User: The target is the archaeal signal recognition particle 19 kDa protein, from Euryarchaeota. Where does this 80-residue minibinder sit on it?

Target: MKTIIWPVYIDSKKSRKEGRKIPKKEAVSSPSLSDISRAARKLNLSPKTENNKSFPGSWYDNSGRVIVERGEISKREILLKISNMIKGTRS

Starting binder: QEISEKELEELFKKAGLSKYLPEMKKALKTASEPAKKLLYKFLHAVKDHVDEEEEDYFQYLRGFKQAMKAVKKVDAKAKQ

Computed backbone of the complex, before any changes:
């Protein structure tokens, strides 16, 4: 099963109103598409990056997105795993 | 970049924005060319999301309100 990972979903600098989907303490500051793609690859999620896509709640930003294959793992768990992997890499 | 009237109706229905469709149609008819570019950018962002994810009405509505504000700002500046 495919799911869309928008950077805003895991960005600690964004509010939940702006689209963050995990707690701020679990999120990571300003995640790039490269950060997300790399984390997803390490998690064996078969990531595909789409650079010219915009999140509808902040369409000015042209953030891009990453498509992943989540299998039976929930969308929320995937976001937490990706965020945690990015944090581990930055440390 | 252009979206047909039929495609616009389908998009707004999928996004849960049907009651705002008349406002969008009016904006597309009356907006300056720079403002129309902003409207199409919003519409493409909705299109990118609505077919591939669960409904996210709040984000579609947030984006719509931002687009209307942006059109008003751009067209007010053009009158200066």
């Amino acid at each position: 099963m495919k799911t869309i990972i928008w950077p805003v979903y895991i960005d600690s600098k964004k509010s939940r109103k702006e689209g963050r989907k995990i707690p701020k303490k679990e999120a990571v500051s300003s995640p790039s598409l490269s950060d997300i793609s790399r984390a997803a690859r390490k998690l064996n999620l078969s990531p595909k990056t789409e650079n010219n896509k915009s999140f509808p709640g902040s369409w000015y930003d042209n953030s891009g997105r990453v498509i992943v294959e989540r299998g039976e793992i929930s969308k929320r768990e995937i976001l937490l795993k990706i965020s945690n992997m990015i944090k581990g890499t930055r440390s | 970049q252009e979206i047909s009237e039929k495609e616009l109706e389908e998009l707004f229905k999928k996004a849960g924005l049907s009651k705002y469709l008349p406002e969008m149609k009016k904006a597309l008819k009356t907006a300056s060319e720079p403002a129309k570019k902003l409207l199409y950018k919003f519409l493409h962002a909705v299109k990118d999301h609505v077919d591939e994810e669960e409904e996210d009405y709040f984000q579609y509505l947030r984006g719509f309100k931002q687009a209307m504000k942006a059109v008003k700002k751009v067209d007010a500046k053009a009158k200066q």

Expert: The binder's third and fourth helices lie against a target loop that includes S54, F55, P56, G57, W59 and Y60. Nearby, the target offers I4 and R65 on strands and K17, E18 and K75 on helices. All structures and outcomes here are computed, with binding predicted from a modelled interface score and never measured.

User: Each round mutates the binder and compares it with the incumbent, the best design so far. What does A45Y do?

Expert: It brings a large predicted loss. Binder A45, on helix 3, rests against target S54, and with tyrosine there the model cannot place the binder reliably. The ring probably needs more room than the target loop allows.

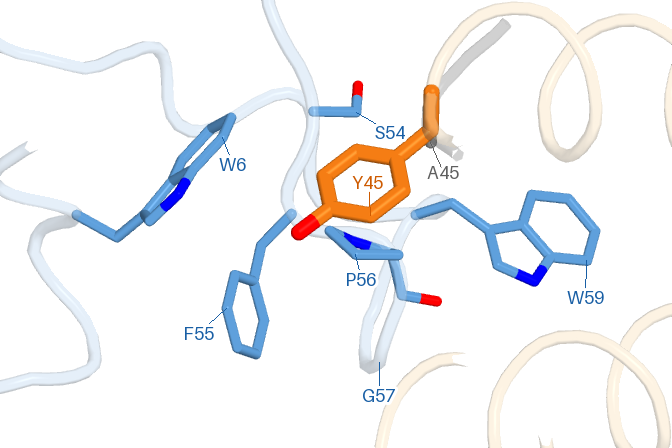
A45Y overlaid on the earlier pose near target S54, P56 and W59, with the old side chain gray, the new one orange and target residues blue. Dashes in these pictures mark polar contacts in a single prediction; the text goes by what most predictions agree on, which may be fewer bonds.

User: What about F58K, on helix 4?

Expert: It is predicted to be neutral. The phenylalanine leans on target K17, whereas the lysine finds no lasting partner. That contact seems to contribute little, and the starting design stays.

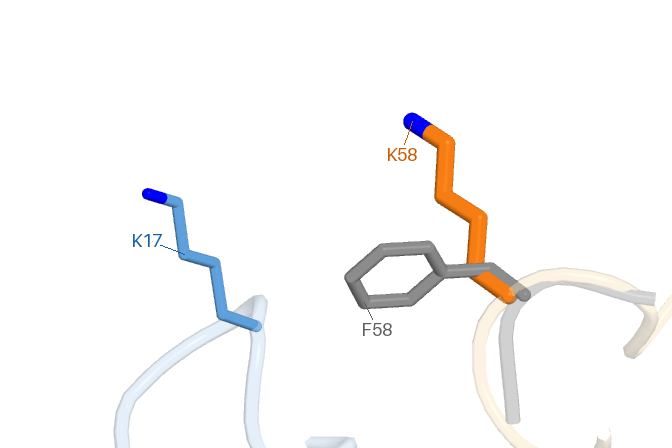
F58K beside target K17.

User: How does L38F/A45R/F58M/A70P fare?

Expert: It is far inferior by the score, with no dependable docking. In the incumbent, binder L38 touches target W59, A45 meets target S54, F58 meets target K17, and A70 only grazes target W59 and Y60. Arginine could crowd position 45 and proline could distort helix 4, but the blame cannot be apportioned.

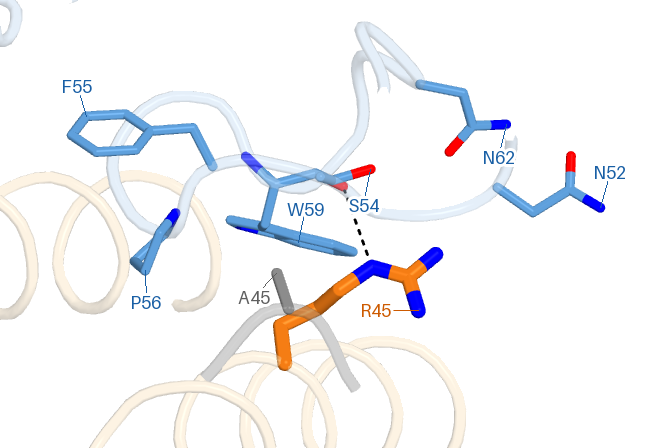
A45R with target S54, P56, W59 and N62.

User: And K41A/F42I/Y60F?

Expert: This set is expected to hurt badly. Binder K41 lies along target W59 and Y60 and hydrogen-bonds to target N62. Binder F42 also touches that tryptophan, while the binder's own Y60 sits against target P56. The variant has no trustworthy placement. Trimming the side chains around the tryptophan is a plausible cause, though no mutation is isolated.

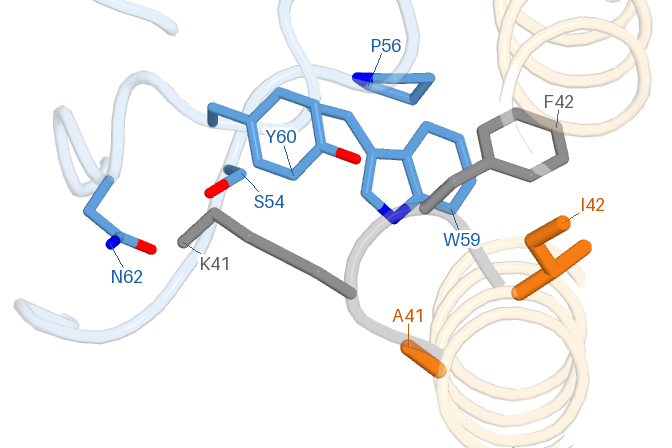
K41A and F42I near target W59, Y60 and N62.

User: What happens with D48E/H49R/Y60W?

Expert: The prediction is strongly deleterious, and the binding mode becomes uncertain. In the incumbent, binder D48 forms a salt bridge with target K53, and its backbone bonds to target R65. Binder H49 and Y60 both touch target P56. Every replacement is longer or bulkier, so together they may overfill this patch.

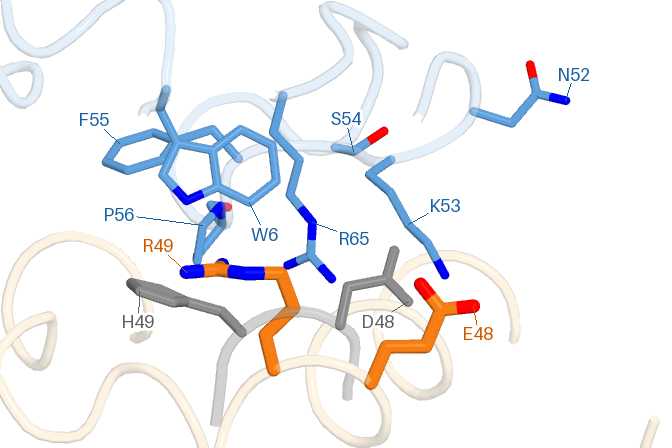
H49R and D48E near target K53, P56 and R65.

User: What does F58L do?

Expert: The score is essentially unchanged. Like lysine, leucine gives up the contact with target K17 at no evident cost, so binder position 58 appears tolerant of both charged and greasy side chains. The incumbent keeps F58.

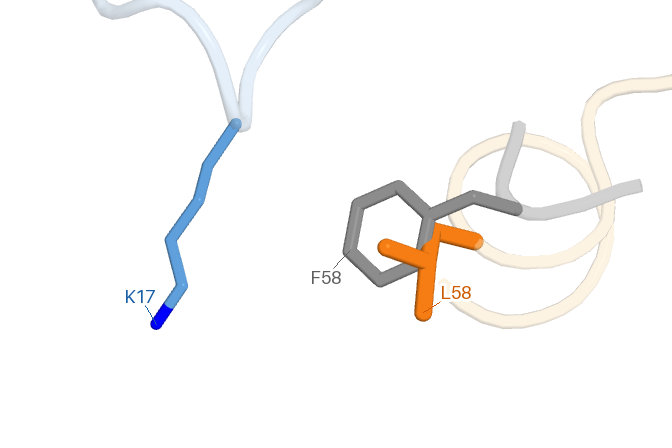
F58L beside target K17.

User: How about A45L?

Expert: It is a predicted loss. Leucine keeps the contact with target S54 and reaches target W59, and binder Q66 gains a hydrogen bond to that tryptophan. However, binder D48 no longer nestles against target K53. Taken with the tyrosine result, this suggests that bulk at position 45 disturbs the fit even when it adds contacts.

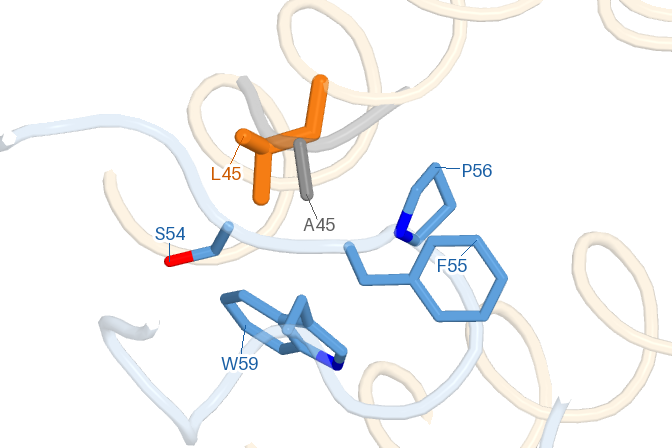
A45L with target S54, F55, P56 and W59.

User: And Q59L, on helix 4?

Expert: That variant is inferior by the score. The binder's glutamine hydrogen-bonds to the backbone of target K17 and touches target F55 and G57. Leucine, with no polar tip, keeps only F55. Binder R62 also lets go of target E18 and G57, and a new salt bridge from binder D56 to target K21 apparently does not compensate.

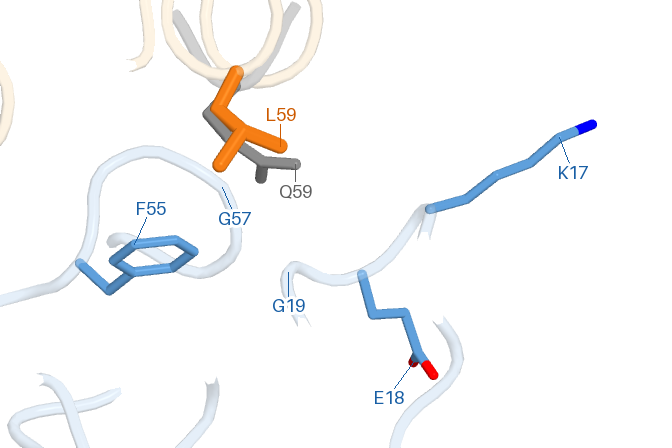
Q59L among target K17, E18, F55 and G57.

User: What is the outcome for H49N?

Expert: It is a predicted gain and becomes the incumbent. Histidine, on helix 3, simply rests on target P56. Asparagine keeps that contact and adds a hydrogen bond to the backbone of target S54. Binder E55 also picks up target Y9 and F55, although binder R62 slips off target E18. A compact amide seems well suited to the loop's exposed backbone.

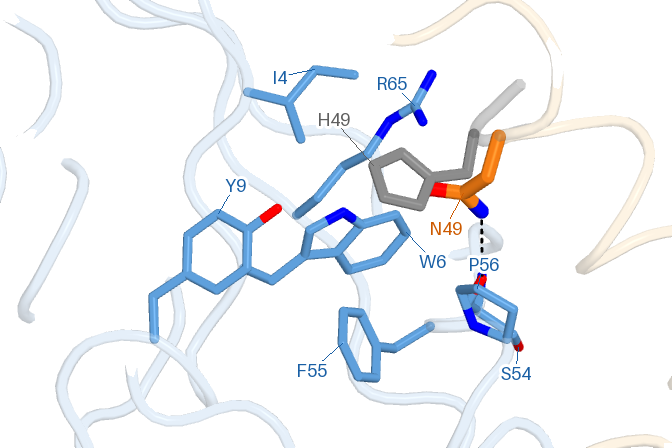
H49N near target W6, S54 and P56.

User: What does Q66N do?

Expert: It is expected to help, and it is carried forward. On helix 4, asparagine retains glutamine's hydrogen bond to the backbone of target G57, and now also touches and hydrogen-bonds to target Y60. Being one carbon shorter may put the amide within reach of both.

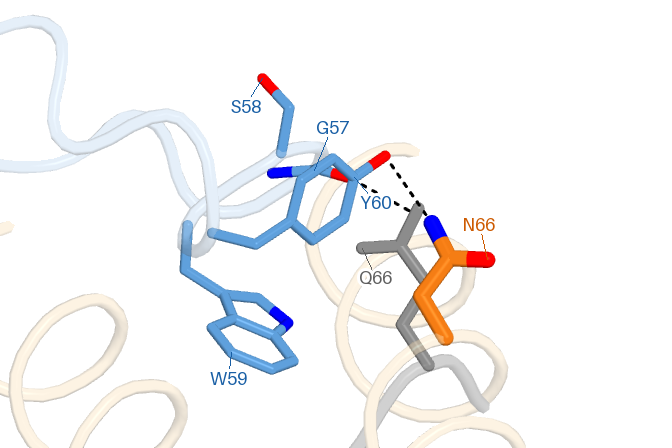
Q66N with target G57, W59 and Y60.

User: How does A45L/E52Q/R62T/G63Y compare?

Expert: It is predicted to be highly deleterious, with no convincing complex. The mutations remove the charges that pair binder E52 with target R65 and binder R62 with target E18. They also put a ring on binder G63, whose backbone bonds to target W59, and repeat A45L, already unfavorable alone. Several causes are possible.

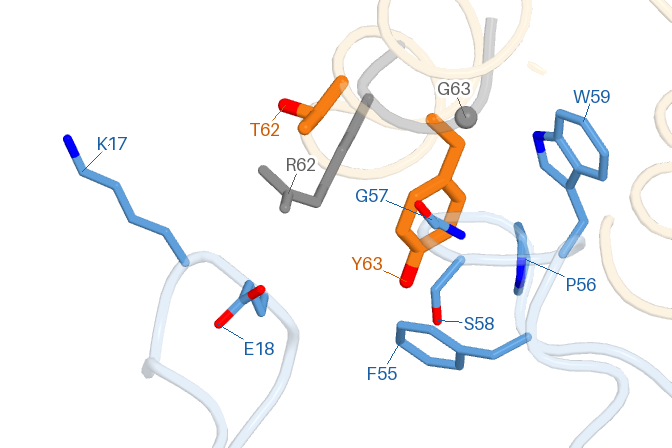
G63Y and R62T overlaid on the earlier pose near target E18, G57 and W59.

User: What about E53N, in the loop between helices 3 and 4?

Expert: It makes no real difference to the score and is not kept. Binder E53 touches the target in the starting design, but has no stable partner in this incumbent, and neither does asparagine. Binder N66 loses its bond to target G57 without apparent penalty.

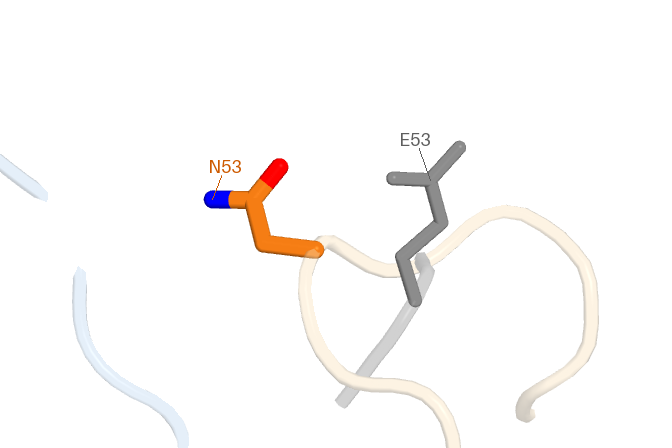
E53N, with no target residue close enough to draw.

User: And K79A?

Expert: The predicted effect is neutral, so the incumbent stands. This position, at the end of helix 4, stays clear of the target with either side chain. Elsewhere, binder E53 takes over from E52 in touching target I4 and bonds to its backbone, seemingly an even trade.

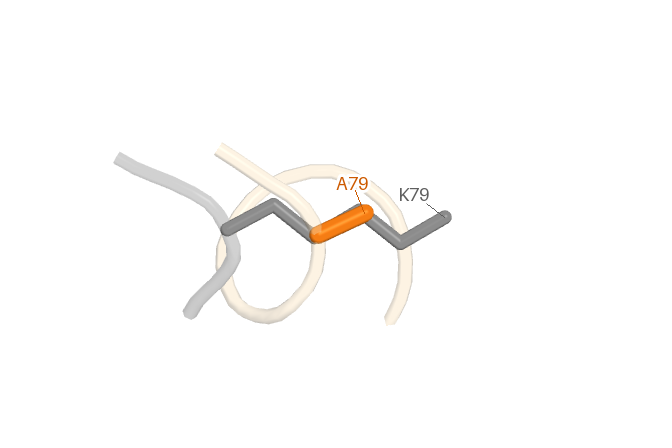
K79A, with no target residue close enough to draw.

User: How does Q59F do?

Expert: It is expected to hurt. The ring touches target G19 and F55, but the hydrogen bonds from this position to the backbone of target K17 and G57 disappear. Binder R62 exchanges its salt bridge with target E18 for a bond to target G57, which binder N66 releases. As with leucine, hydrophobic contact seems a poor substitute for glutamine's fit.

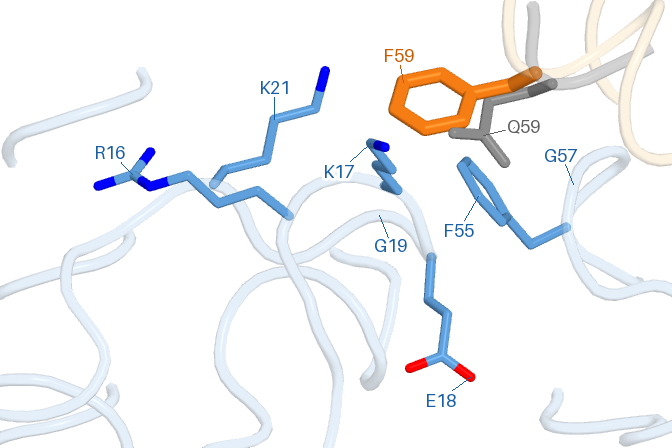
Q59F among target K17, G19, F55 and G57.

User: What about H44N/D48S/E53N/E54P?

Expert: This combination is superior by the score and takes over as incumbent. Binder position 48 trades its salt bridge with target K53 for serine side-chain and backbone hydrogen bonds to target R65. Binder N53 bonds to target K75, P54 gives up glutamate's contacts with target I4 and K75, and position 44 remains out of contact.

The surroundings shift too. Binder K41 gains target Y60, A45 gains target P56, and N49 switches its hydrogen bond from target S54 to W6, while binder E55 leaves target Y9. The binder may be seated better overall, but no single mutation earns the credit, and E53N alone is neutral.

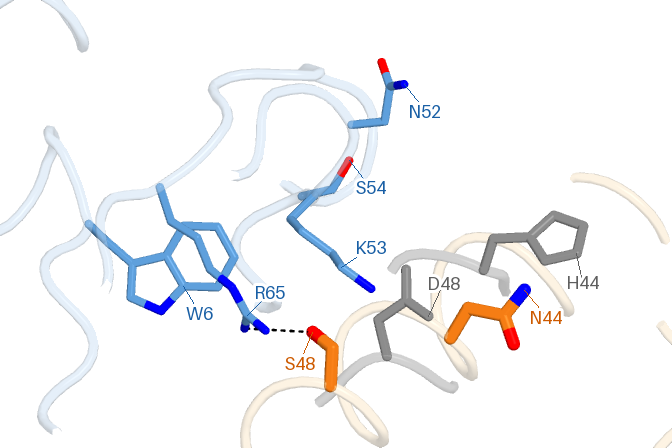
D48S and H44N near target W6, K53 and R65.

User: And P34E/A35G/D75E?

Expert: The variant is about level by the score and is set aside. Binder positions 34 and 35, on helix 3, and 75, on helix 4, have no persistent target contact before or after. Binder K41 drops its contact with target Y60, to little predicted effect.

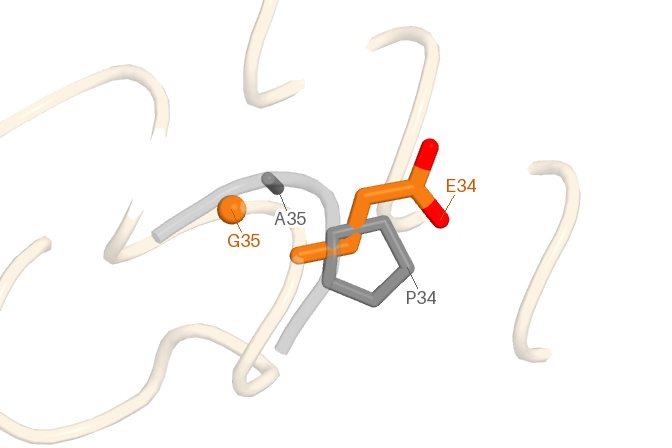
P34E and A35G, with no target residue close enough to draw.

User: What does A70T/A78L/K79A do?

Expert: It is predicted to be beneficial and becomes the incumbent. Binder position 70 touches target W59 as either alanine or threonine, while 78 and 79, farther along helix 4, remain off the interface. Threonine might fit the tryptophan more snugly, but the contacts do not explain the gain. K79A alone is neutral in an earlier design, and the other two are not tested separately.

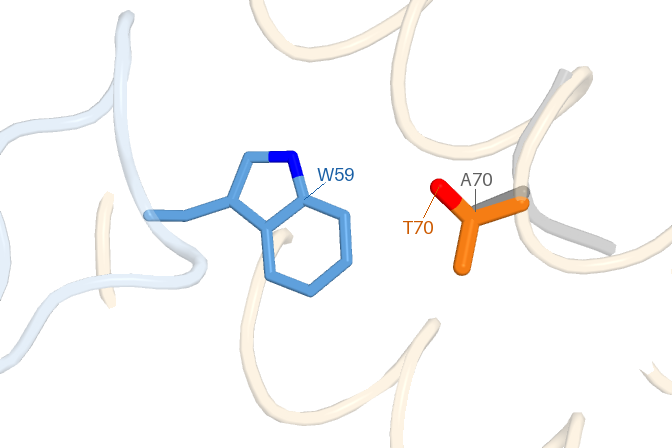
A70T beside target W59.

User: And Q59W?

Expert: The result is a predicted loss. The binder's new tryptophan keeps the contact with target F55 and a hydrogen bond to the backbone of target K17, and adds target R16, G19 and K21. Keeping the K17 bond is therefore not enough. Leucine, phenylalanine and tryptophan all disturb the contact between binder R62 and target E18, hinting that slender glutamine accommodates its neighbor better. That is tentative, since H49N loses the same contact and is still favored.

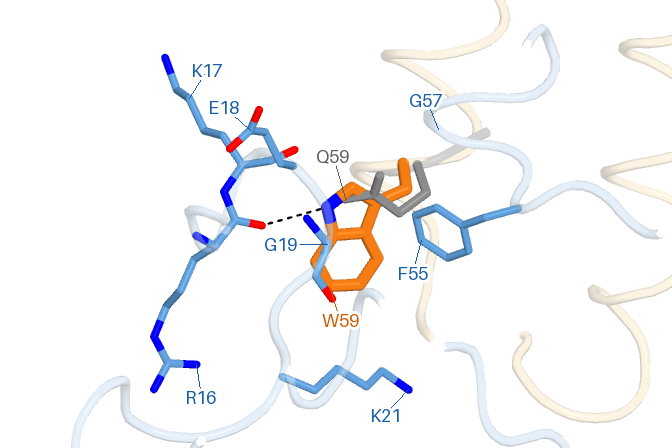
Q59W among target R16, K17, G19, K21 and F55.

User: How does N49R/E52G/E55M fare?

Expert: It is far inferior by the score, and the model finds no reliable arrangement. In the incumbent, binder N49 bonds to target W6 and touches target P56. Binder E52 meets target I4 and pairs with target K75, while binder E55 pairs with target K21 and K75. Removing these acids and adding an arginine probably suits the lysine-rich surface poorly, though the individual effects are unresolved.

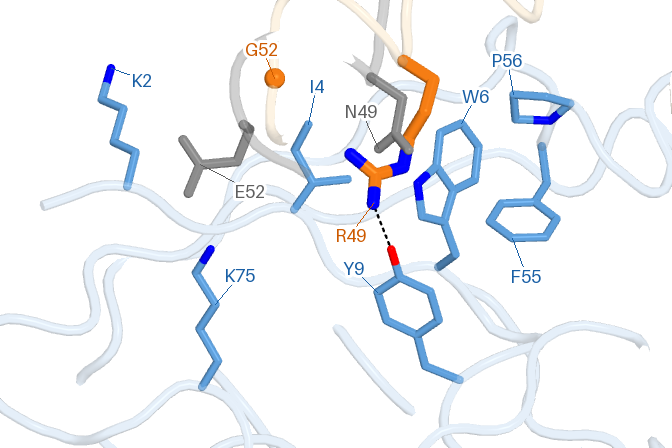
N49R and E52G near target I4, W6, P56 and K75.

User: Which design is best overall, and what does this target want?

Expert: The best carries H44N/D48S/H49N/E53N/E54P/Q66N/A70T/A78L/K79A. It is far superior to the start by the score, with a confidently predicted interface.

Final binder: QEISEKELEELFKKAGLSKYLPEMKKALKTASEPAKKLLYKFLNAVKSNVDENPEDYFQYLRGFKNAMKTVKKVDAKLAQ

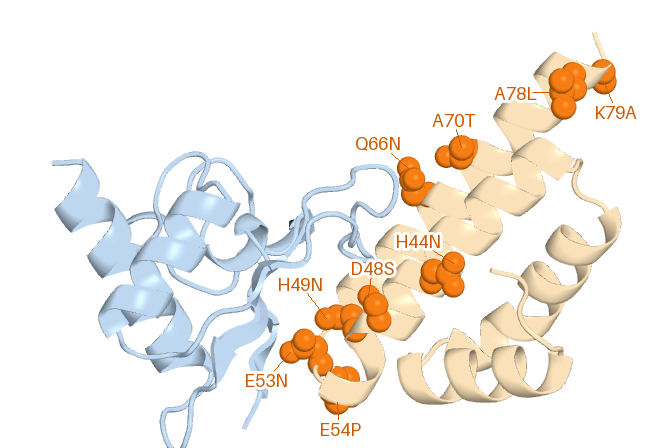
The final complex, with the target pale blue, the binder pale orange and side chains that differ from the start as orange spheres.

The predictions favor a close fit around target W59, supplied by binder L38, F42, A67, T70, the aliphatic stem of K41 and the backbone of G63. Beside it, binder A45 and Y60 cover target P56, and position 45 does best small.

Around that core, they favor compact polar side chains. Single mutations support asparagine at binder 49 and 66, although N66 has no lasting target contact in the final model. Glutamine at 59, reaching the backbone of target K17, outperforms every replacement tried. Binder S48 bonds to target R65, but its support comes only from a combined change. Acidic binder residues E52, E55 and D56 complement target K21 and K75, while position 58 and the sampled positions 34, 35, 75 and 79 appear permissive.

The predictions argue against bulk at binder 45 and hydrophobic replacements at 59, even when these add contacts. Less certainly, because the evidence comes from combined mutations, they also disfavor arginine at 49, enlarging G63, trimming the side chains around target W59, and removing the acids that face the target's lysines.